# Fitting a Minibinder to a SnoaL-like Domain

The surface our binder covers spans a helix, several strands and the nearby loops of a SnoaL-like domain-containing protein from Pseudomonadota. It mixes hydrophobic side chains with polar and charged ones. The binder is a 67-residue miniprotein that meets it with two helices.

Target sequence: MSDAVTDYDHLLRSNLNRVFNERDPAKREAAIAELFVETPVMFEPTDIVQGRDAISQVAGQLLQKFGADFAFVPIATAVGHHGLARLAWQAGPRGGPVAVTGADVAEIVDGRIARLWVLLDPPT

Starting binder: VERRDFTRTDGFALWMVILIAARFGREYRRYGPGAYSPSVYRWYEEVRRNILAFIAAAARRRAARRR

Backbone model:
């Protein structure tokens, strides 16, 4: 196995845009199958989300609660090495103010997300 | 809600709403109604309605189970 160059920025941006910003469940589930390992785990501040189907449901329900204009937007290029990567993001209504900020931290195995930590910045 | 178990869908969204509400309340106190555009206020009201509907639906499910 070579130390193949993993495009961490592409992978984590694809997760934001094709999973957590995707309102069509069929498209979101196809993206999860491409971007995540078979048995991924997502760690949120208040819960552990086990499996591809559960991740899809959490993402879809979140978008429903925050309305059609809500989106996650990367703040900077992701950085990563040795199977660990981080992407900072902001979220809010498109064209509106930043409502919340945070980061995704991911463990990558064979070019796919195995574990994903969703971190929310504290209020200021 | 008596013994509310926060699910993965409740806890994360609720946390985000708390952060958003704190920010919107602070900006409104500082700048008044002009802190945000009308479209931003409409978005915020939509978010509040969706969260309240979710809470109400959860309460109805709990009541149905206790019958």
């Amino acid at each position: 196995m070579s130390d193949a160059v993993t495009d961490y920025d592409h992978l984590l941006r694809s997760n934001l845009n094709r999973v957590f910003n995707e309102r069509d469940p069929a498209k979101r589930e196809a993206a999860i199958a491409e971007l995540f390992v078979e048995t991924p785990v997502m760690f949120e501040p208040t819960d552990i989300v086990q499996g591809r189907d559960a991740i899809s449901q959490v993402a879809g329900q979140l978008l429903q609660k925050f309305g059609a204009d809500f989106a996650f937007v990367p703040i900077a290029t992701a950085v990563g090495h040795h199977g660990l990567a981080r992407l900072a993001w902001q979220a809010g209504p498109r064209g509106g103010p930043v409502a919340v900020t945070g980061a995704d931290v991911a463990e990558i195995v064979d070019g796919r997300i195995a574990r994903l930590w969703v971190l929310l910045d504290p209020p200021t | 809600v008596e013994r509310r178990d926060f699910t993965r869908t409740d806890g994360f969204a609720l946390w985000m709403v708390i952060l958003i509400a704190a920010r919107f309340g602070r900006e409104y106190r500082r700048y008044g109604p002009g802190a945000y555009s009308p479209s931003v206020y409409r978005w915020y009201e939509e978010v509040r309605r969706n969260i309240l509907a979710f809470i109400a639906a959860a309460a109805r499910r709990r009541a149905a189970r206790r019958r």

Every structure and binding effect here is computed, and none is measured. Each variant mutates the running best, initially the starting binder, and is compared with it.

## Gly11 to Asp

Q: Gly11, in the binder's first helix, only grazes target Thr46. Does Gly11 to Asp make the binder stick better?

A: No, predicted binding stays roughly where it was, and the mutation is not kept. Asp11 forms a salt bridge with target Lys65, but the cost of stripping water from both charges may cancel the gain.

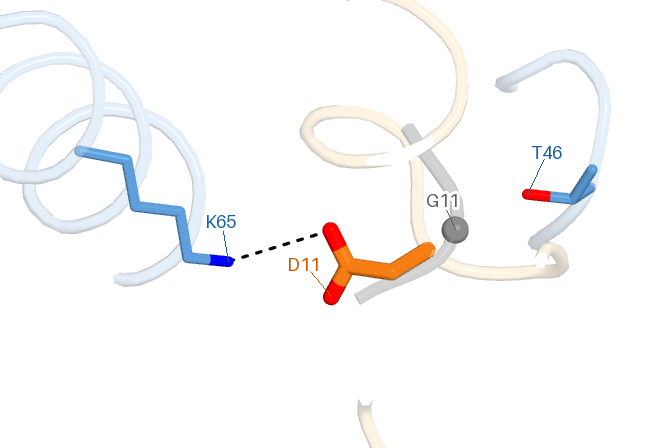
Gly11 to Asp, with the old residue in gray, the new in orange, and target Thr46 and Lys65 in blue. The close-ups each come from a single predicted structure, whose polar contacts are dashed; a bond that most other predictions lack is treated as absent in the text.

## Met16 to Phe

Q: Met16, in the binder's first helix, nestles against target Leu62, Phe66, Phe70 and Leu120. Does Met16 to Phe reduce affinity?

A: Yes, it reduces predicted affinity, and the binder finds no reliable placement. A flexible methionine probably conforms to this hydrophobic cluster in a way a rigid ring cannot.

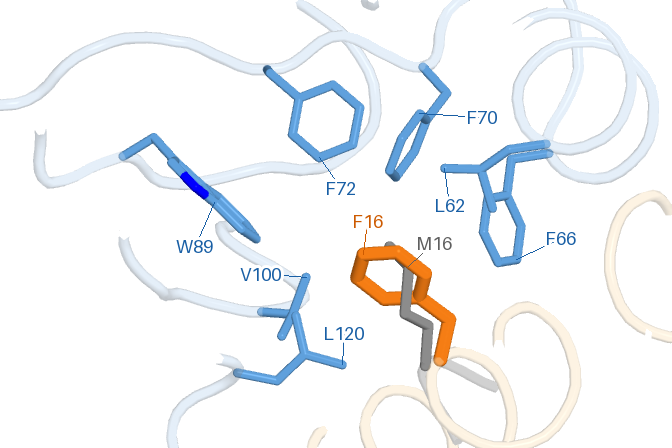
Met16 to Phe among target residues including Leu62, Phe66, Phe70 and Leu120.

## Ile20 to Tyr

Q: One turn along, binder Ile20 rests on target Phe66 and Ala99. What does Ile20 to Tyr do to the interaction?

A: It loosens the predicted interaction. No convincing complex emerges, perhaps because tyrosine is too bulky for the space.

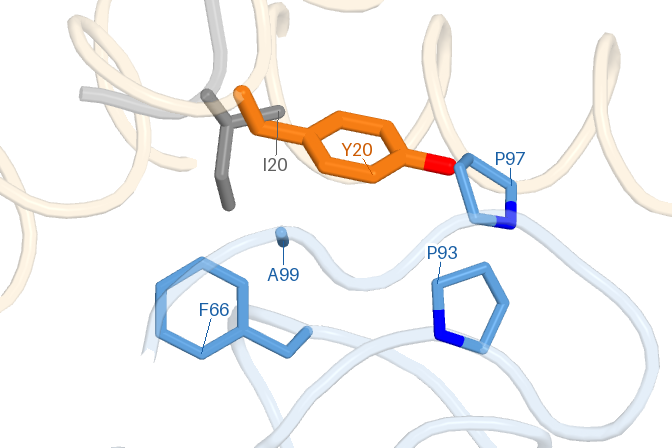
Ile20 to Tyr beside target Phe66, Pro93, Pro97 and Ala99.

## Phe54 to Ala

Q: Phe54, in the binder's second helix, leans on target Lys65. Does Phe54 to Ala favor or disfavor binding?

A: It favors predicted binding, and this variant becomes the running best. Ala54 hardly reaches that lysine, so the contacts do not explain the gain. Alanine's strong preference for helices may contribute.

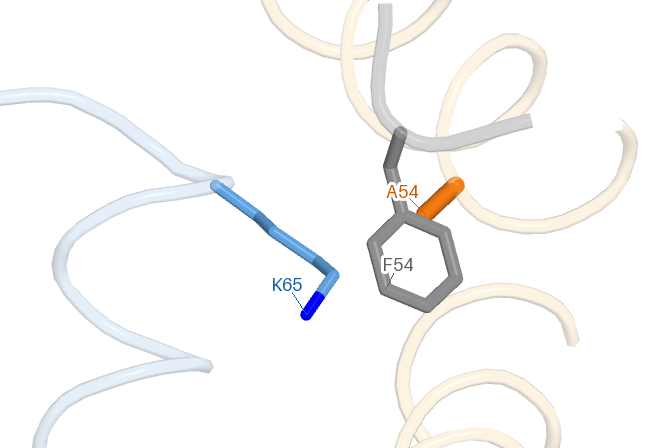
Phe54 to Ala next to target Lys65.

## Ile20 to Met

Q: Return to binder Ile20, lying against target Phe66 and Ala99. Is Ile20 to Met likely to make the binder stickier?

A: No, it is predicted to be less sticky. Met20 keeps both partners, but binder Arg23 and Asn50 lose hydrogen bonds to the target backbone, and binder Arg26 leaves target Thr124. Together with the tyrosine result, this suggests that isoleucine's compact shape helps seat the helix.

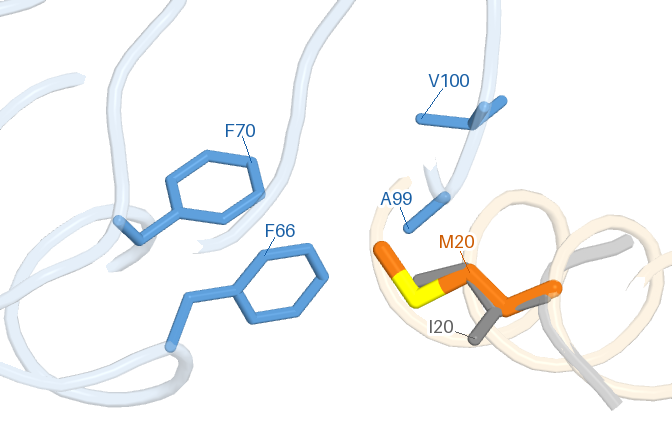
Ile20 to Met with target Phe66, Phe70, Ala99 and Val100.

## Trp15 to Phe

Q: Trp15, in the binder's first helix, covers target Pro45 and Leu120. How would binding shift with Trp15 to Phe?

A: It is expected to stay about the same, so the running best stands. Phe15 touches the same two residues, suggesting that tryptophan's larger ring system adds little here.

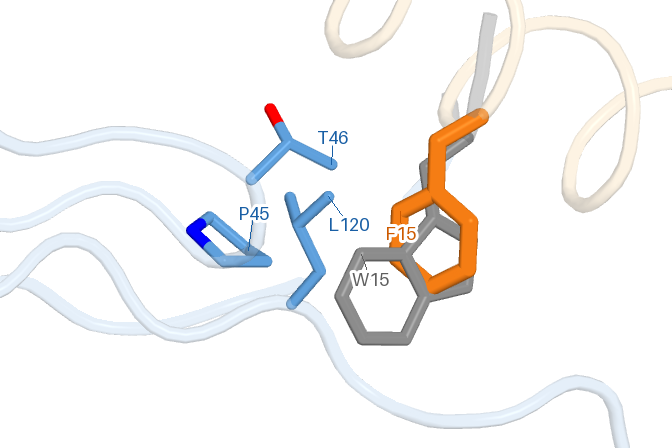
Trp15 to Phe near target Pro45, Thr46 and Leu120.

## Met16 to Ser and Tyr36 to Glu

Q: Binder Met16 sits in the hydrophobic cluster around target Phe66, while Tyr36, in a binder loop, touches target Pro97. Do Met16 to Ser and Tyr36 to Glu make the binder stick better?

A: No, they make predicted binding far worse, leaving no dependable bound structure. Both put polar groups against nonpolar surface, so either could be responsible.

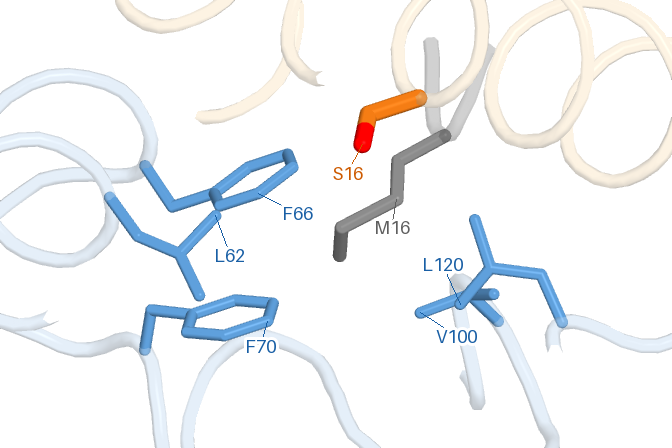
Met16 to Ser amid target Leu62, Phe66, Phe70, Val100 and Leu120.

## Ala13 to Val and Phe24 to Tyr

Q: In the binder's first helix, Ala13 brushes target Leu62, Lys65 and Phe66, and binder Phe24 contacts target Ala99. Do Ala13 to Val and Phe24 to Tyr reduce affinity?

A: Yes, computed affinity falls sharply, and the binder's placement becomes uncertain. Valine may crowd a close approach, or the new hydroxyl may lack a partner. This pair cannot tell us which.

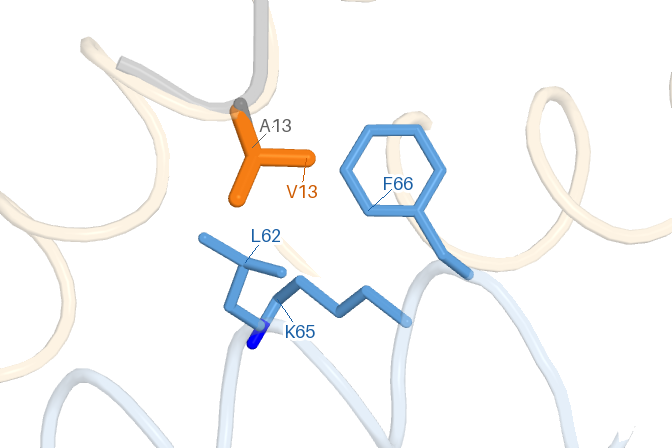
Ala13 to Val facing target Leu62, Lys65 and Phe66.

## Thr9 to Trp

Q: Thr9, early in the binder's first helix, touches target Val58 and hydrogen-bonds to target Gln61. What does Thr9 to Trp do to the interaction?

A: It loosens the modelled interaction. Yet Trp9 keeps both contacts and reaches target Gln57, while binder Arg23 gains a hydrogen bond to the backbone of target Val98. The contacts leave this loss unexplained.

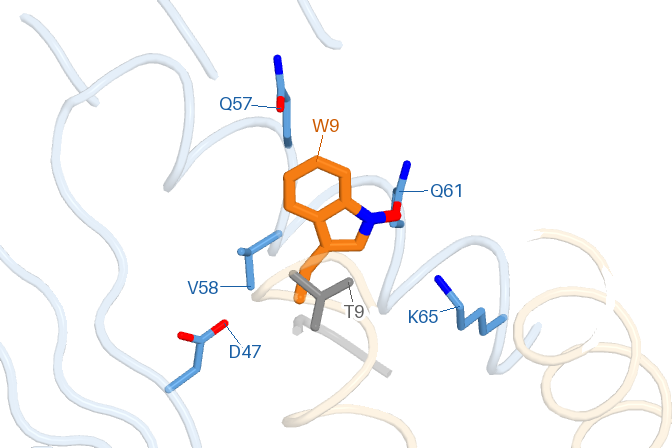
Thr9 to Trp with target residues including Gln57, Val58 and Gln61.

## Val47 to Pro

Q: Val47, in the binder's second helix, presses on target Phe66. Does Val47 to Pro favor or disfavor binding?

A: It strongly disfavors predicted binding, and no trustworthy complex results. Proline lacks the backbone amide hydrogen that a helix relies on, so it probably distorts this one.

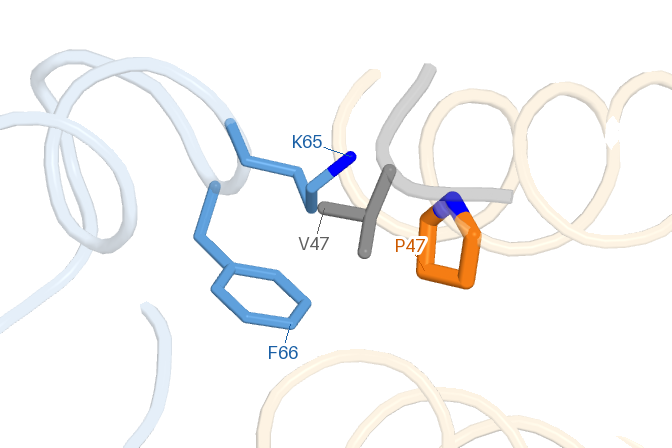
Val47 to Pro opposite target Lys65 and Phe66.

## Gly11 to Arg

Q: Binder Gly11 has no side chain and only skims target Thr46. Is Gly11 to Arg likely to make the binder stickier?

A: Yes, it is predicted to be far stickier, and Arg11 joins Ala54 in the running best. The arginine lies along target Thr46 and forms a salt bridge with target Asp47. Binder Arg3 also engages that aspartate and the threonine's backbone. This polar network plausibly outweighs some packing lost at target Phe70 and Lys65.

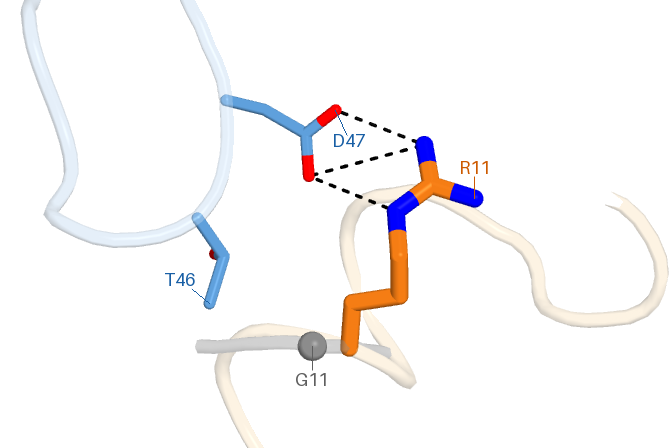
Gly11 to Arg beside target Thr46 and Asp47.

## Trp43 to Val

Q: Trp43, in the binder's second helix, hydrogen-bonds to the backbone of target Phe66 and contacts target Phe70, Pro93 and Ala99. How would binding shift with Trp43 to Val?

A: It is expected to weaken greatly, with no well-defined bound position. The likely reason is that valine can neither span those residues nor donate a side-chain hydrogen bond.

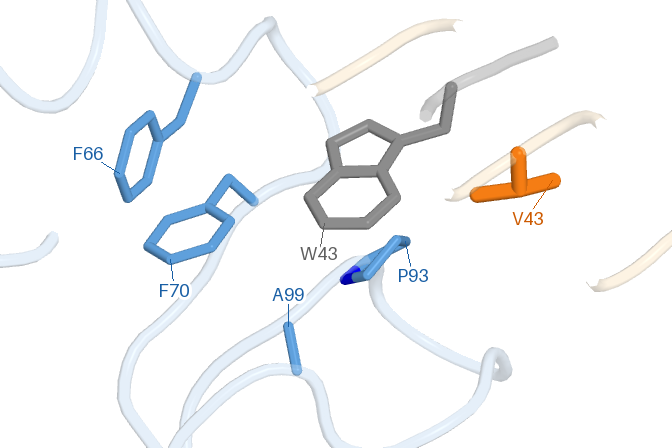
Trp43 to Val among target Phe66, Phe70, Pro93 and Ala99.

## Arg8 to Tyr

Q: Arg8, in the binder's first helix, stretches over target Asp47, Val49 and Val58. In your view, does Arg8 to Tyr make the binder stick better?

A: No, it makes predicted binding far worse. Tyr8 touches the same residues, but binder Arg3 loses its bonds to target Thr46 and Asp47. Replacing a positive charge with a ring may unsettle that network.

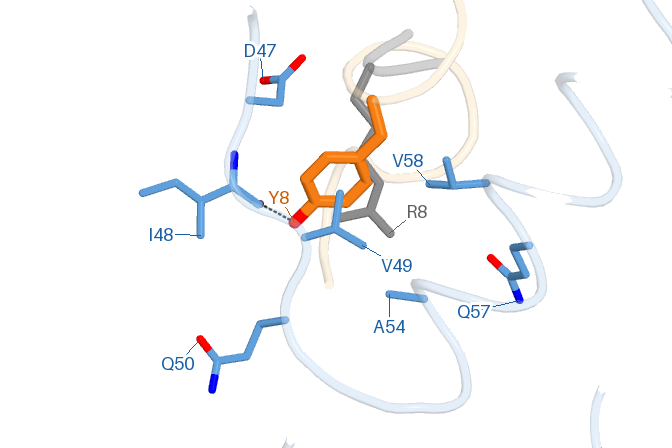
Arg8 to Tyr with target residues including Asp47, Val49 and Val58.

## Arg23 to Phe

Q: Arg23, late in the binder's first helix, lies against target Val98 and Ala99. Does Arg23 to Phe reduce affinity?

A: Yes, it greatly reduces predicted affinity, and no credible complex remains. In some related designs this arginine hydrogen-bonds to the target backbone, so phenylalanine may lack both the flexibility and the donors that suit the site.

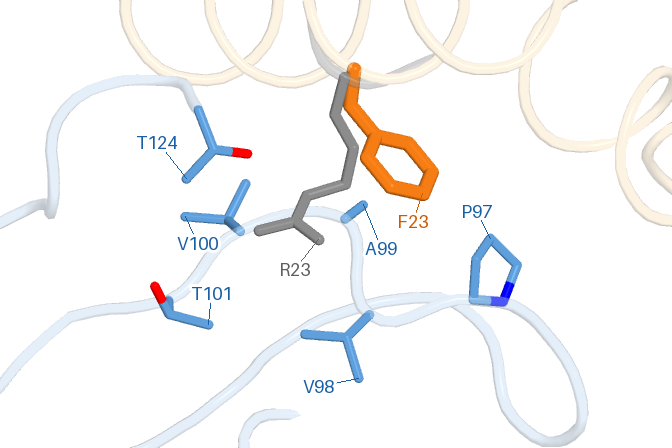
Arg23 to Phe near target residues including Val98, Ala99 and Val100.

## Asp10 to Glu and Tyr36 to Ile

Q: Asp10, in the binder's first helix, forms a salt bridge with target Lys65, and the binder's loop residue Tyr36 rests on target Pro97. What do Asp10 to Glu and Tyr36 to Ile do to the interaction?

A: They loosen the computed interaction severely, leaving the bound arrangement unresolved. A longer acid may misalign the salt bridge, or the proline may need an aromatic partner. Neither mutation is tested alone.

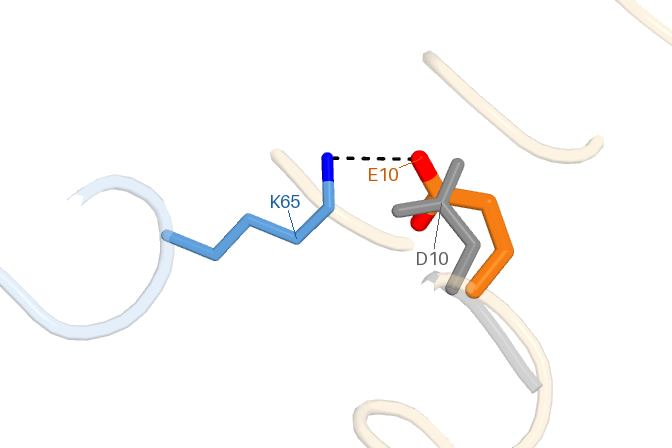
Asp10 to Glu beside target Lys65.

## Arg3 to Lys and Glu46 to Gln

Q: Arg3, in the binder's opening loop, bonds to target Asp47 and the backbone of target Thr46. Glu46, in the binder's second helix, just reaches target Gly67. Do Arg3 to Lys and Glu46 to Gln favor or disfavor binding?

A: They disfavor predicted binding. Lys3 loses both bonds, and Gln46 makes no lasting contact. Arginine's branched tip may serve two partners better than lysine's single amine, though the second mutation could also contribute.

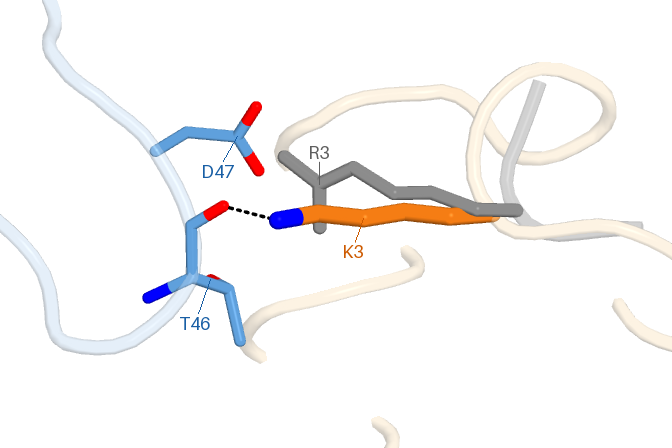
Arg3 to Lys next to target Thr46 and Asp47.

## Val17 to Leu and Ile20 to Gln

Q: Val17 and Ile20, in the binder's first helix, both touch target Phe66, and the isoleucine also meets target Ala99. Are Val17 to Leu and Ile20 to Gln likely to make the binder stickier?

A: No, it is predicted to be far less sticky and cannot be placed with confidence. A polar amide on hydrophobic surface is a plausible cause, given the sensitivity of position 20, but leucine's share is unknown.

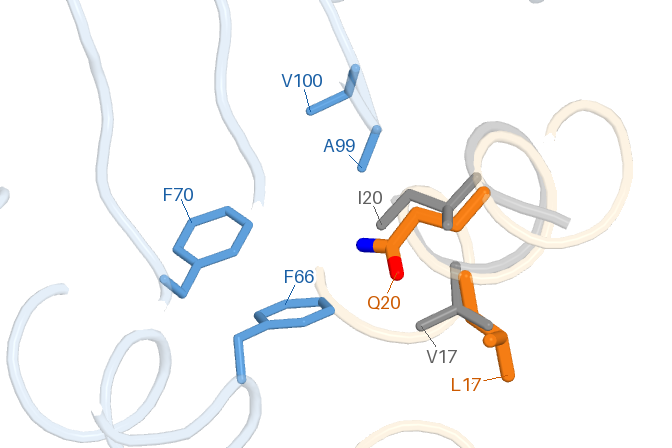
Val17 to Leu and Ile20 to Gln with target Phe66, Phe70, Ala99 and Val100.

## Asp10 to Ala

Q: Binder Asp10 pairs its charge with target Lys65. How would binding shift with Asp10 to Ala?

A: It is expected to weaken greatly. Ala10 scarcely meets the lysine, and binder Arg3 releases target Thr46 and Asp47, although binder Arg8 gains a salt bridge to the latter. The original charge pair may help hold this end of the binder in position.

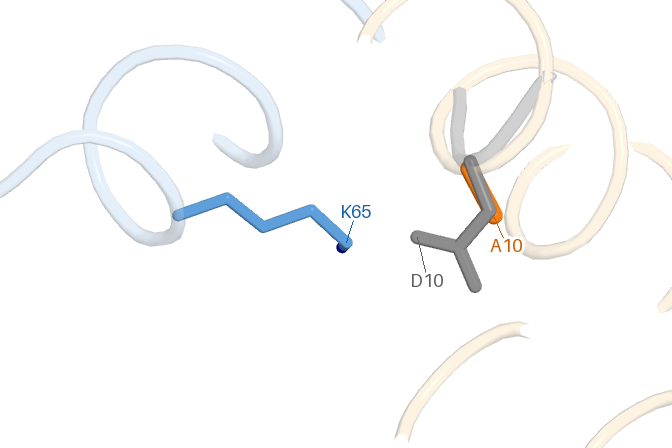
Asp10 to Ala facing target Lys65.

## Trp15 to Arg and Val17 to Phe

Q: In the running best, binder Trp15 lies on target Thr46 and Leu120, and binder Val17 on target Phe66. Do Trp15 to Arg and Val17 to Phe make the binder stick better?

A: Yes, they improve predicted binding, and both enter the running best. Arg15 keeps tryptophan's partners, while Phe17 only grazes target Phe66. Binder Met16, Ile20 and Asn50 gain contact with target Phe70, Val100 and Lys65 respectively, though binder Arg26 loses packing against target Thr124. The helices may settle more snugly, but neither mutation can be credited alone.

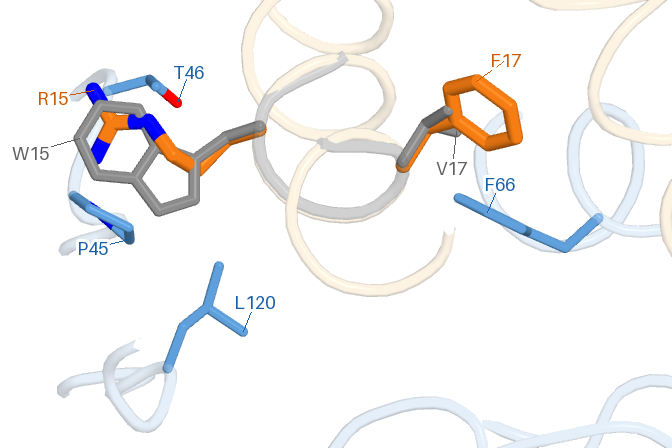
Trp15 to Arg and Val17 to Phe with target Pro45, Thr46, Phe66 and Leu120.

## What this target wants

The best design overall carries Gly11 to Arg, Trp15 to Arg, Val17 to Phe and Phe54 to Ala. It is predicted to bind far better than the start, with a confidently modelled interface.

Final binder: VERRDFTRTDRFALRMFILIAARFGREYRRYGPGAYSPSVYRWYEEVRRNILAAIAAAARRRAARRR

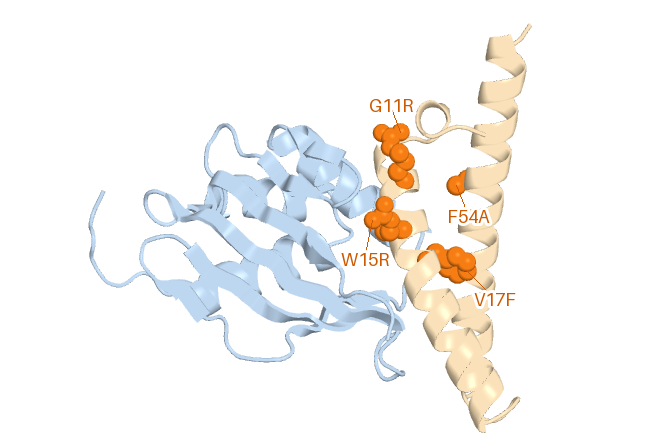
The whole final complex, with the target pale blue, the binder pale orange and the side chains that differ from the start as orange spheres.

The predictions favor a closely fitted hydrophobic center. Binder Phe12, Met16, Leu19 and Ile20 cover the patch around target Leu62, Phe66, Val100 and Leu120. Among the residues tried, flexible methionine suits position 16 and compact isoleucine suits position 20, while positions 12 and 19 are untested. Beside them, binder Trp43 and Arg23 combine packing with hydrogen bonds to the target backbone.

At the edge, the predictions favor matched charges: arginines at binder positions 3, 8 and 11 around target Asp47, and aspartate at position 10 facing target Lys65. Binder position 15 is more tolerant, and alanine serves better than phenylalanine at 54. Binder Ala13, Phe24 and Tyr36 seem worth keeping, although they, like Arg3, are changed only in paired mutations.

The predictions argue against aromatic or polar replacements at binder positions 16 and 20, tryptophan at 9, a small side chain at 43, proline within the second helix, and trading away the charged side chains at 8, 10 and 23.